# Designing a nanobody against a ClpX-type ZB domain-containing protein

The target was a ClpX-type ZB domain-containing protein from Acidobacteriota: MAGQSAEPTPAFHSKVPAGPLPATLDPAQFDNPIVQNAYAKAAKVKKVLYQQPCYCHCDRGFGHGSLLDCFAGKHGSVCDVCIKEAFYSYEQTKKKKTAAQIRTGIVNGEWQKVDVSKYETYPPQP

The starting nanobody, numbered sequentially along its chain, was: QVQLQESGGGLVQPGGSLRLSCAASGSKSFALGWGWYRQTPGNQRELVATIYMFGLRLYADSLKGRFTISRENAENTVYLQMNSLKPEDTAIYYCKYIGEGEGGTLDTYWGQGTQVTVSS

Co-folded model of the target and the binder:
């Protein structure tokens, strides 16, 4: 049960829950296009985000159980780590990666390479 | 309660530079994030720049390359370096402070604004 030890991997859930996932916040309430895009993309991949750790360590600071919780609240609007991990998760999901494969990439720091400049316009252009 | 002190505004010739600063007092920790916004009469505030928890910066497209946002956590202060100023940059500039609220929520505070005037 307690996966949140002093070890380096932050909290995550290894399986999708039986019940509904929490709603992510509406992008329209934010005035920053990168933040708006992050919340919009998070909404499209909630099951994936539920299964990812967040390396801002919001599990300790905000009691988050996974990356999804950053986008069920406003924390994702100020945290560039959360934002990059959400974009990474979205991009890898479009490439048909599983939640476990995405988690391996996040643990290995691959989210740090995300180019956030791709998300500077909201709504996104095709 | 967080109080914000903006400074650095004023009158400048086109092509000139200004550095705005905004210092927070009355907080228990430094900001989670900061922003600079500007407003002209009859218009809504528009985003100029944002700096996130771990140093990622966002700029409005038209200002990219001319303005630089930075933060100094030890002084709980945000800066906006504005170079190559144009008459269309004339506005009231507001800092936005985002701090940790009760229960892990976010509290947003706004400065009173500082006037920047770029006169030809």
């Amino acid at each position: 049960m307690a996966g949140q030890s002093a070890e380096p991997t932050p909290a995550f859930h290894s399986k999708v829950p039986a019940g509904p996932l929490p709603a992510t916040l509406d992008p329209a309430q934010f005035d920053n296009p990168i933040v708006q895009n992050a919340y919009a993309k998070a909404a499209k991949v909630k099951k994936v985000l539920y299964q990812q750790p967040c390396y801002c360590h919001c599990d300790r600071g905000f009691g988050h159980g996974s990356l999804l919780d950053c986008f069920a609240g406003k924390h994702g609007s100020v945290c560039d780590v959360c934002i990059k991990e959400a974009f990474y998760s979205y991009e890898q999901t479009k490439k048909k990666k599983t939640a476990a494969q995405i988690r391996t990439g996040i643990v290995n720091g691959e989210w740090q390479k995300v180019d956030v400049s791709k998300y500077e316009t909201y709504p996104p252009q095709p | 309660q967080v109080q914000l002190q903006e400074s650095g505004g004023g009158l400048v010739q086109p092509g000139g530079s200004l550095r705005l600063s905004c210092a927070a007092s009355g907080s228990k920790s430094f900001a989670l994030g900061w922003g600079w916004y500007r407003q002209t009469p009859g218009n809504q505030r528009e985003l100029v720049a944002t700096i996130y928890m771990f140093g990622l910066r966002l700029y409005a497209d038209s200002l990219k390359g001319r303005f630089t946002i930075s933060r100094e956590n030890a002084e709980n202060t945000v800066y906006l370096q504005m170079n190559s100023l144009k008459p269309e940059d004339t506005a009231i500039y507001y800092c936005k402070y985002i701090g940790e609220g009760e229960g892990g929520t976010l509290d947003t505070y706004w400065g009173q604004g500082t006037q920047v005037t770029v006169s030809s």

Every structure and binding effect described here was predicted by computer, and none was measured in a laboratory.

## CDR2 and position 106

Our first mutant combined M53I and L56Y in CDR2, and it scored far below the template, meaning the best design so far, here the starting nanobody. M53 had rested against target H75, V78 and C79, while L56 touched target D80 and V116, and both made backbone hydrogen bonds. The mutant could not be placed reliably on the target. A branched isoleucine or a bulky tyrosine may have disturbed the loop, but we could not tell which.

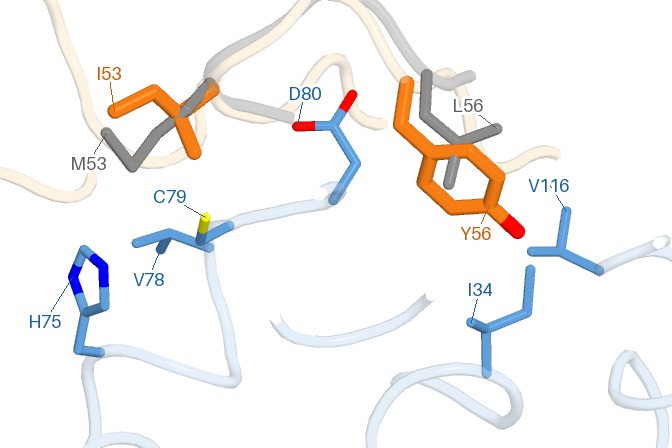
M53I and L56Y overlaid on the template's pose near target H75, V78, C79, D80 and V116, with old side chains gray, new ones orange and target residues blue. Dashes in these pictures mark polar contacts in a single prediction; the text goes by what most predictions agree on, which may be fewer bonds.

With L106K, in CDR3, predicted binding was greatly reduced. The leucine had lain against target K74 and V78, and the mutant gave no dependable model of the complex. Presumably a positive charge was a poor fit beside another lysine and a hydrophobic valine.

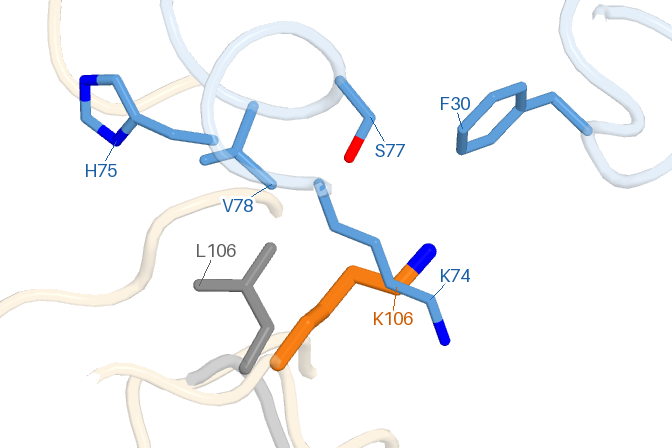
L106K overlaid on the template's pose near target K74, H75 and V78.

Back in CDR2, G55A was predicted to bind more weakly. The glycine's backbone had hydrogen-bonded to target D80, whereas alanine only grazed that residue. A new salt bridge from binder K96 to target D31 did not make up the difference. Glycine can adopt backbone angles that other residues resist, and this loop may have needed them.

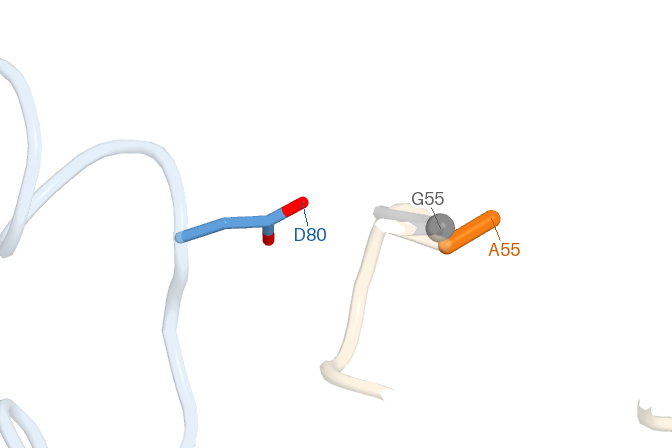
G55A beside target D80.

G55L scored far below the template. The glycine's hydrogen bond to target D80 gave way to a complex too uncertain to interpret. Taken with alanine, this suggested that position 55 had little tolerance for a side chain.

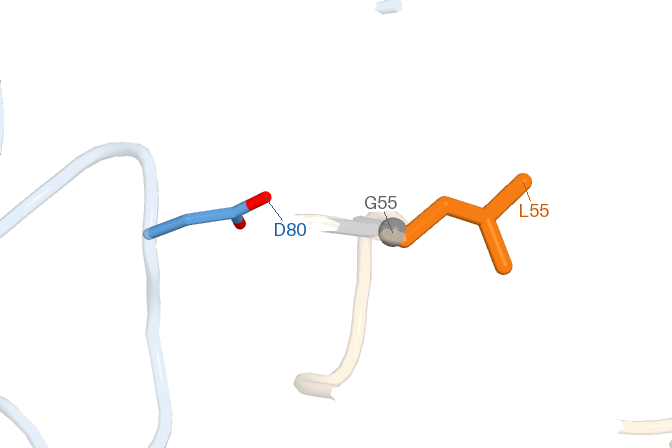
G55L beside target D80.

The pair F54V and L106R was predicted to bind much more weakly. F54, in CDR2, had covered target C56, C79, D80 and V81, and L106 had met target K74 and V78. No trustworthy binding arrangement emerged. Arginine may have repeated the charge problem of lysine at 106, though the valine could also have contributed.

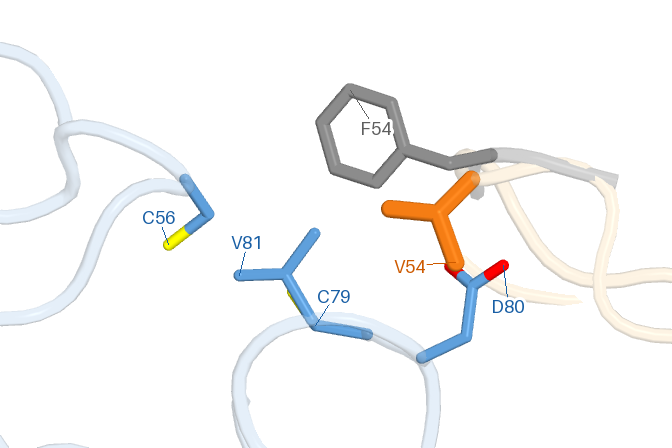
F54V overlaid on the template's pose near target C56, C79, D80 and V81.

## Position 58 and the CDR3 loop

Next came L58F in CDR2 with G104D in CDR3, and predicted binding was greatly improved. Phenylalanine kept the leucine's contacts with target I34 and E120 and extended to N32 and P33. Where glycine had merely brushed target F62, aspartate lay against target H64 and hydrogen-bonded to it. Binder E100 also met target F62, and binder D61 was no longer close to the like charge of target E120. Either mutation could have driven the gain, and both entered the template.

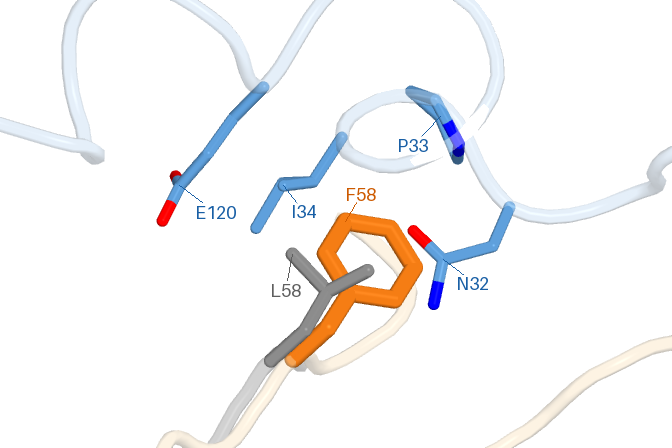
L58F among target N32, P33, I34 and E120.

F58Y scored above this new template and was carried forward. The ring touched the same target residues as before: N32, P33, I34 and E120. Elsewhere, binder M53 gained a backbone hydrogen bond to target D80, while binder Y52 lost touch with D80 and binder F54 with target C56 and C79. A hydroxyl might suit these partly polar surroundings, but the contacts offered no clear explanation.

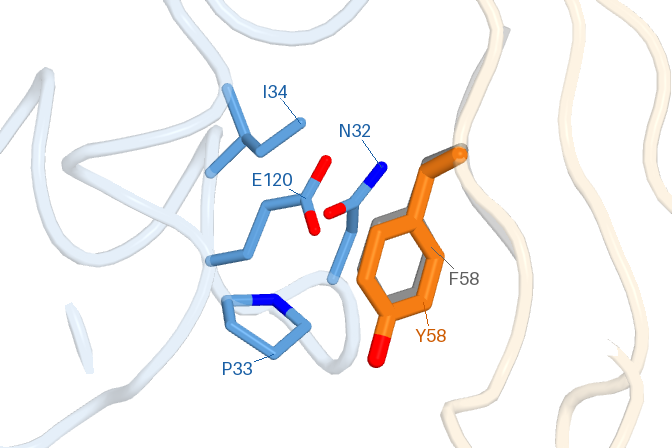
F58Y among target N32, P33, I34 and E120.

When F54R was paired with the CDR3 mutation E100L, predicted binding was essentially unchanged. Arginine preserved the backbone hydrogen bond to target D80 and the packing against D80 and V81, and leucine touched target F62 as glutamate had. Binder Y52 and M53 lost some contacts, with no evident net cost. We kept the template.

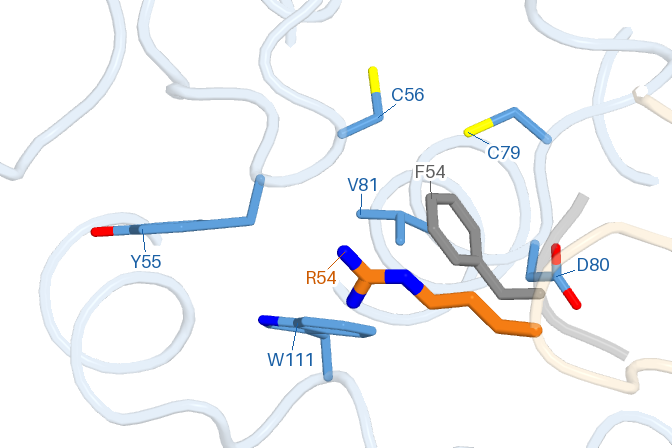
F54R near target C56, C79, D80 and V81.

## The surface around target V78

Y52F, in CDR2, was predicted to bind more tightly and became the template. Removing the hydroxyl gave up a hydrogen bond to target N32, but the ring held on to target V35 and V78 and now reached D80 and I83. Binder F54 also regained target C79. On this largely hydrophobic patch, a well-seated ring was apparently worth more than the hydrogen bond.

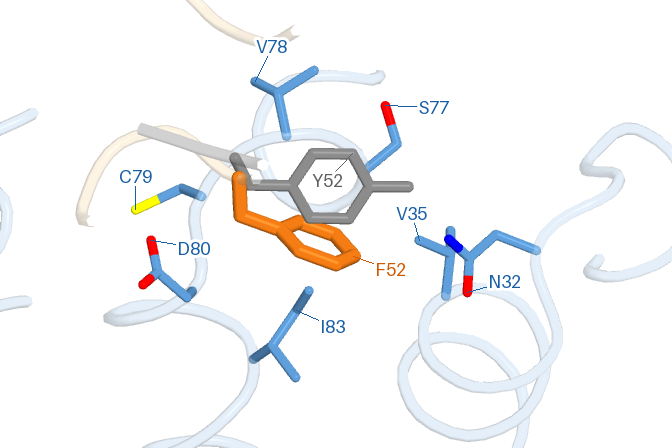
Y52F among target N32, V35, V78, D80 and I83.

In CDR1, L32W scored about level with the template and was not retained. Tryptophan kept the leucine's contact with target V78 and added F62, while binder F52 picked up target I34. There was room for a larger side chain, but the extra contact brought no predicted benefit.

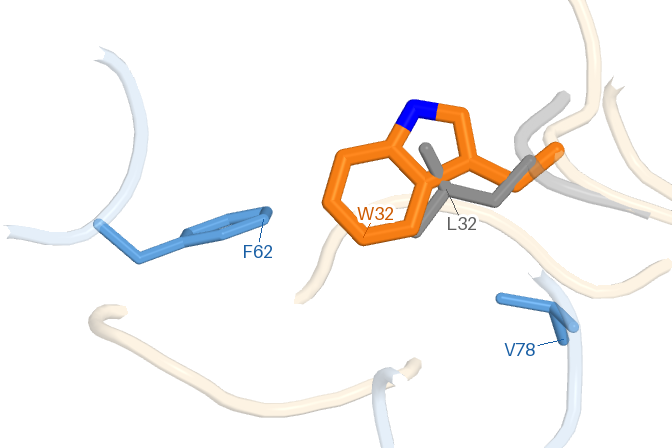
L32W beside target F62 and V78.

Y58L together with L106F fell far below the template. Leucine at 58 still touched target P33, I34 and E120 but lost N32. Phenylalanine at 106 added target F62 and H75 to K74 and V78, binder F52 reached target I34, and binder K96 formed a salt bridge with target D31. These additions did not rescue the mutant. Losing the ring at 58 would fit the earlier results, although an awkward fit at 106 was also possible.

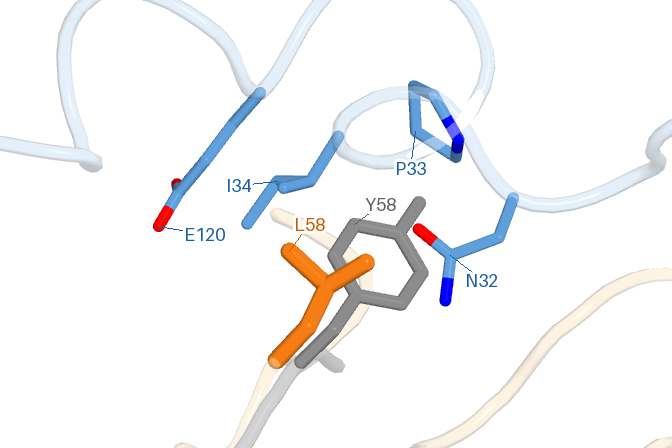
Y58L among target N32, P33, I34 and E120.

M53R left predicted binding about where it was, so methionine stayed. Arginine gave up the packing against target H75, V78 and C79, yet kept the backbone-to-backbone hydrogen bond with V78 and made a backbone hydrogen bond to target D80. The main chain seemed to be doing much of the work here.

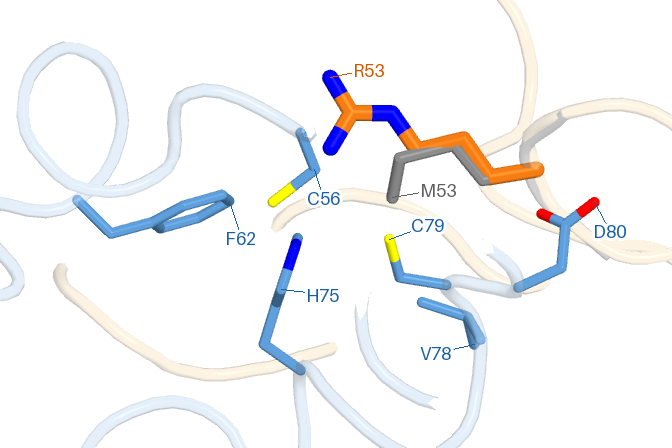
M53R near target H75, V78, C79 and D80.

## Contacts with target D80, V78 and D31

Combining L56N with the CDR3 mutation I98V reduced predicted binding. Asparagine kept the backbone hydrogen bond to target D80 and added another hydrogen bond to it, but lost the leucine's contact with target V116. Valine at 98 touched target V78 just as isoleucine had. The lost hydrophobic contact was the likelier cause, though this pair alone could not establish that.

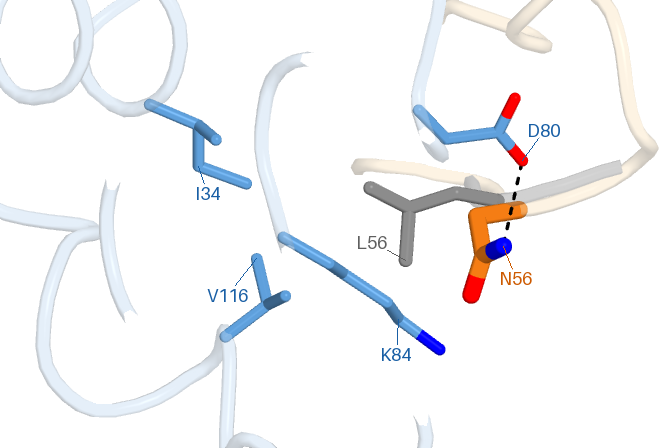
L56N near target D80 and V116.

F52V was predicted to bind more weakly than the template. Valine still reached target V78 and D80 but fell short of V35 and I83. Binder F54 lost target C79, while framework residue L47 gained target D31. Being hydrophobic was apparently not enough at 52 without the span of a ring.

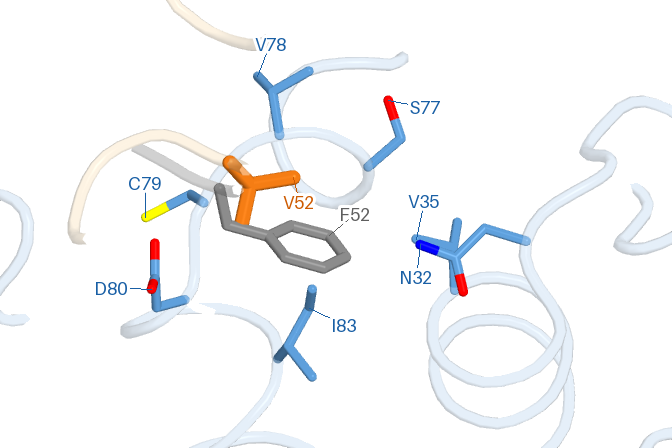
F52V among target V35, V78, D80 and I83.

For F54E, predicted binding was about the same, and phenylalanine remained. Glutamate lost the packing against target C56, C79 and V81 but kept its contact and backbone hydrogen bond with D80. Since either charge had now been tolerated at 54, the backbone probably mattered more than the side chain.

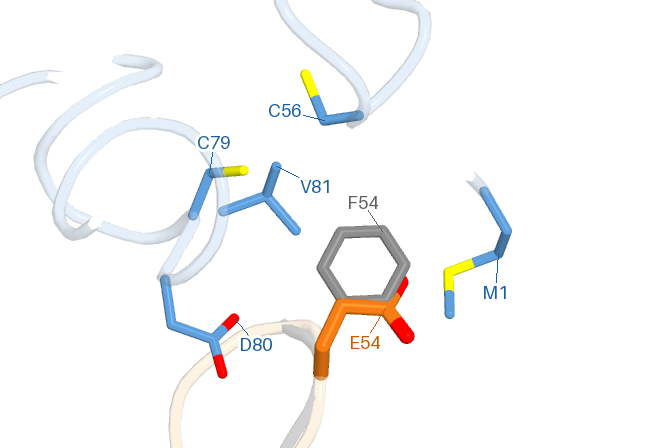
F54E near target C56, C79, D80 and V81.

I98V on its own scored on a par with the template and was not adopted. Both side chains lay against target V78, so one carbon fewer seemed to matter little. This pointed to L56N as the source of the earlier pair's decline.

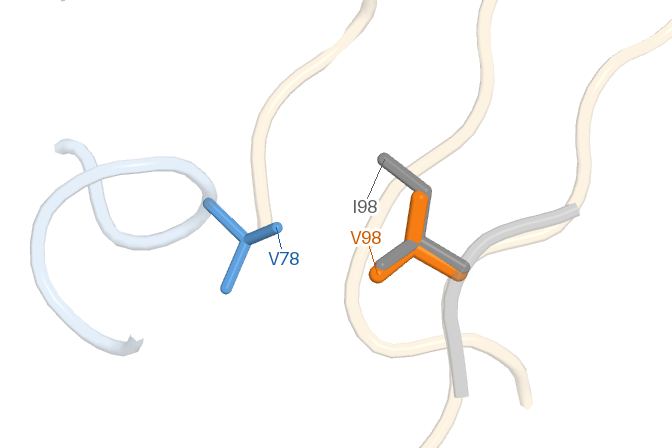
I98V beside target V78.

With F52H, predicted binding was reduced. Histidine hydrogen-bonded to target N32 and to the backbone of target S77, and binder L47 gained target D31. Of the phenylalanine's packing partners, however, only V78 remained, with V35, D80 and I83 lost. Once again, polar bonds appeared to be a poor exchange for covering this patch.

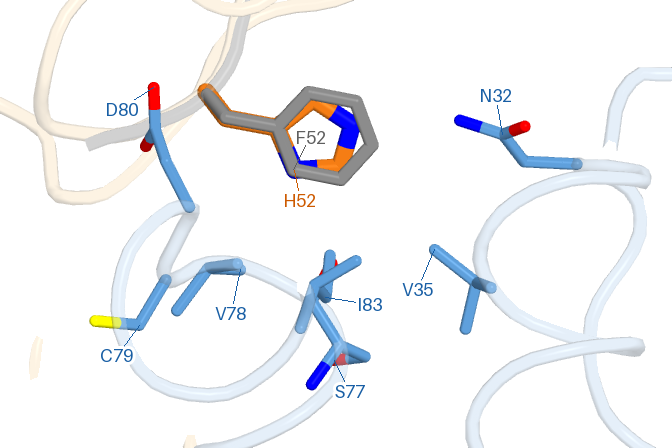
F52H among target N32, V35, S77, V78 and I83.

K96R, in CDR3, made no appreciable difference to predicted binding, and the template stood. Lysine and arginine each made only glancing contact with target D31, so exchanging one positive side chain for another had little to act on.

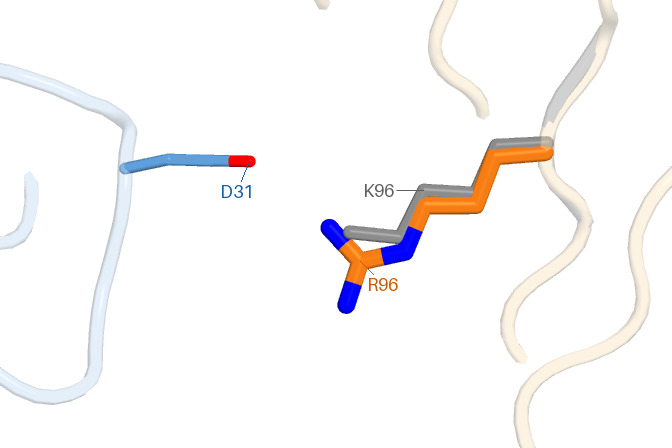
K96R beside target D31.

## What the target asked of a binder

The best design carried Y52F, L58Y and G104D. It scored far above the starting nanobody and had a confidently modelled interface.

Its sequence was: QVQLQESGGGLVQPGGSLRLSCAASGSKSFALGWGWYRQTPGNQRELVATIFMFGLRYYADSLKGRFTISRENAENTVYLQMNSLKPEDTAIYYCKYIGEGEGDTLDTYWGQGTQVTVSS

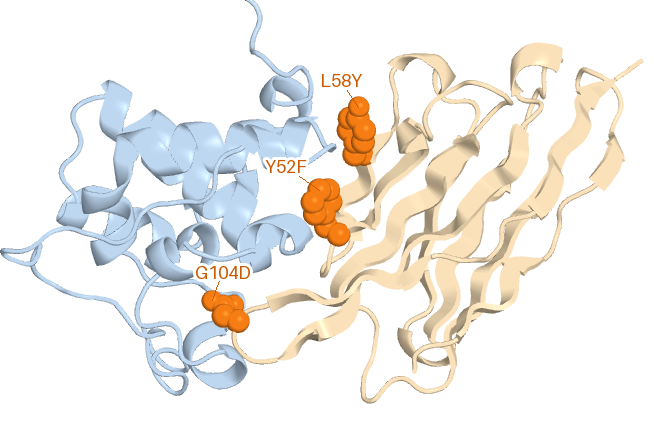
The whole final complex, with the target pale blue, the binder pale orange and the side chains that differ from the start as orange spheres.

The predictions favored a binder whose CDR2 backbone, from 53 to 56, hydrogen-bonded to target V78 and D80. That meant keeping glycine at 55, and probably leucine at 56 to reach target V116. Positions 53 and 54 accepted charged replacements that preserved their backbone bonds.

On either side of that stretch, the predictions favored aromatic rings: phenylalanine at 52 over target V35, V78 and I83, and tyrosine at 58 along target N32, P33 and I34. Hydrophobic residues at binder positions 32, 98 and 106 surrounded target V78, with some freedom of size at 32 and 98 and leucine preferred at 106. Binder D104 hydrogen-bonded to target H64, though its contribution was never isolated. Framework residues Y37, L47 and T50 held target D31 and N32 and were never varied.

The changes to avoid, by these predictions, were a side chain at 55, a positive charge at 106, a smaller or more polar residue at 52, and trading hydrophobic packing for an extra hydrogen bond at 52 or 56.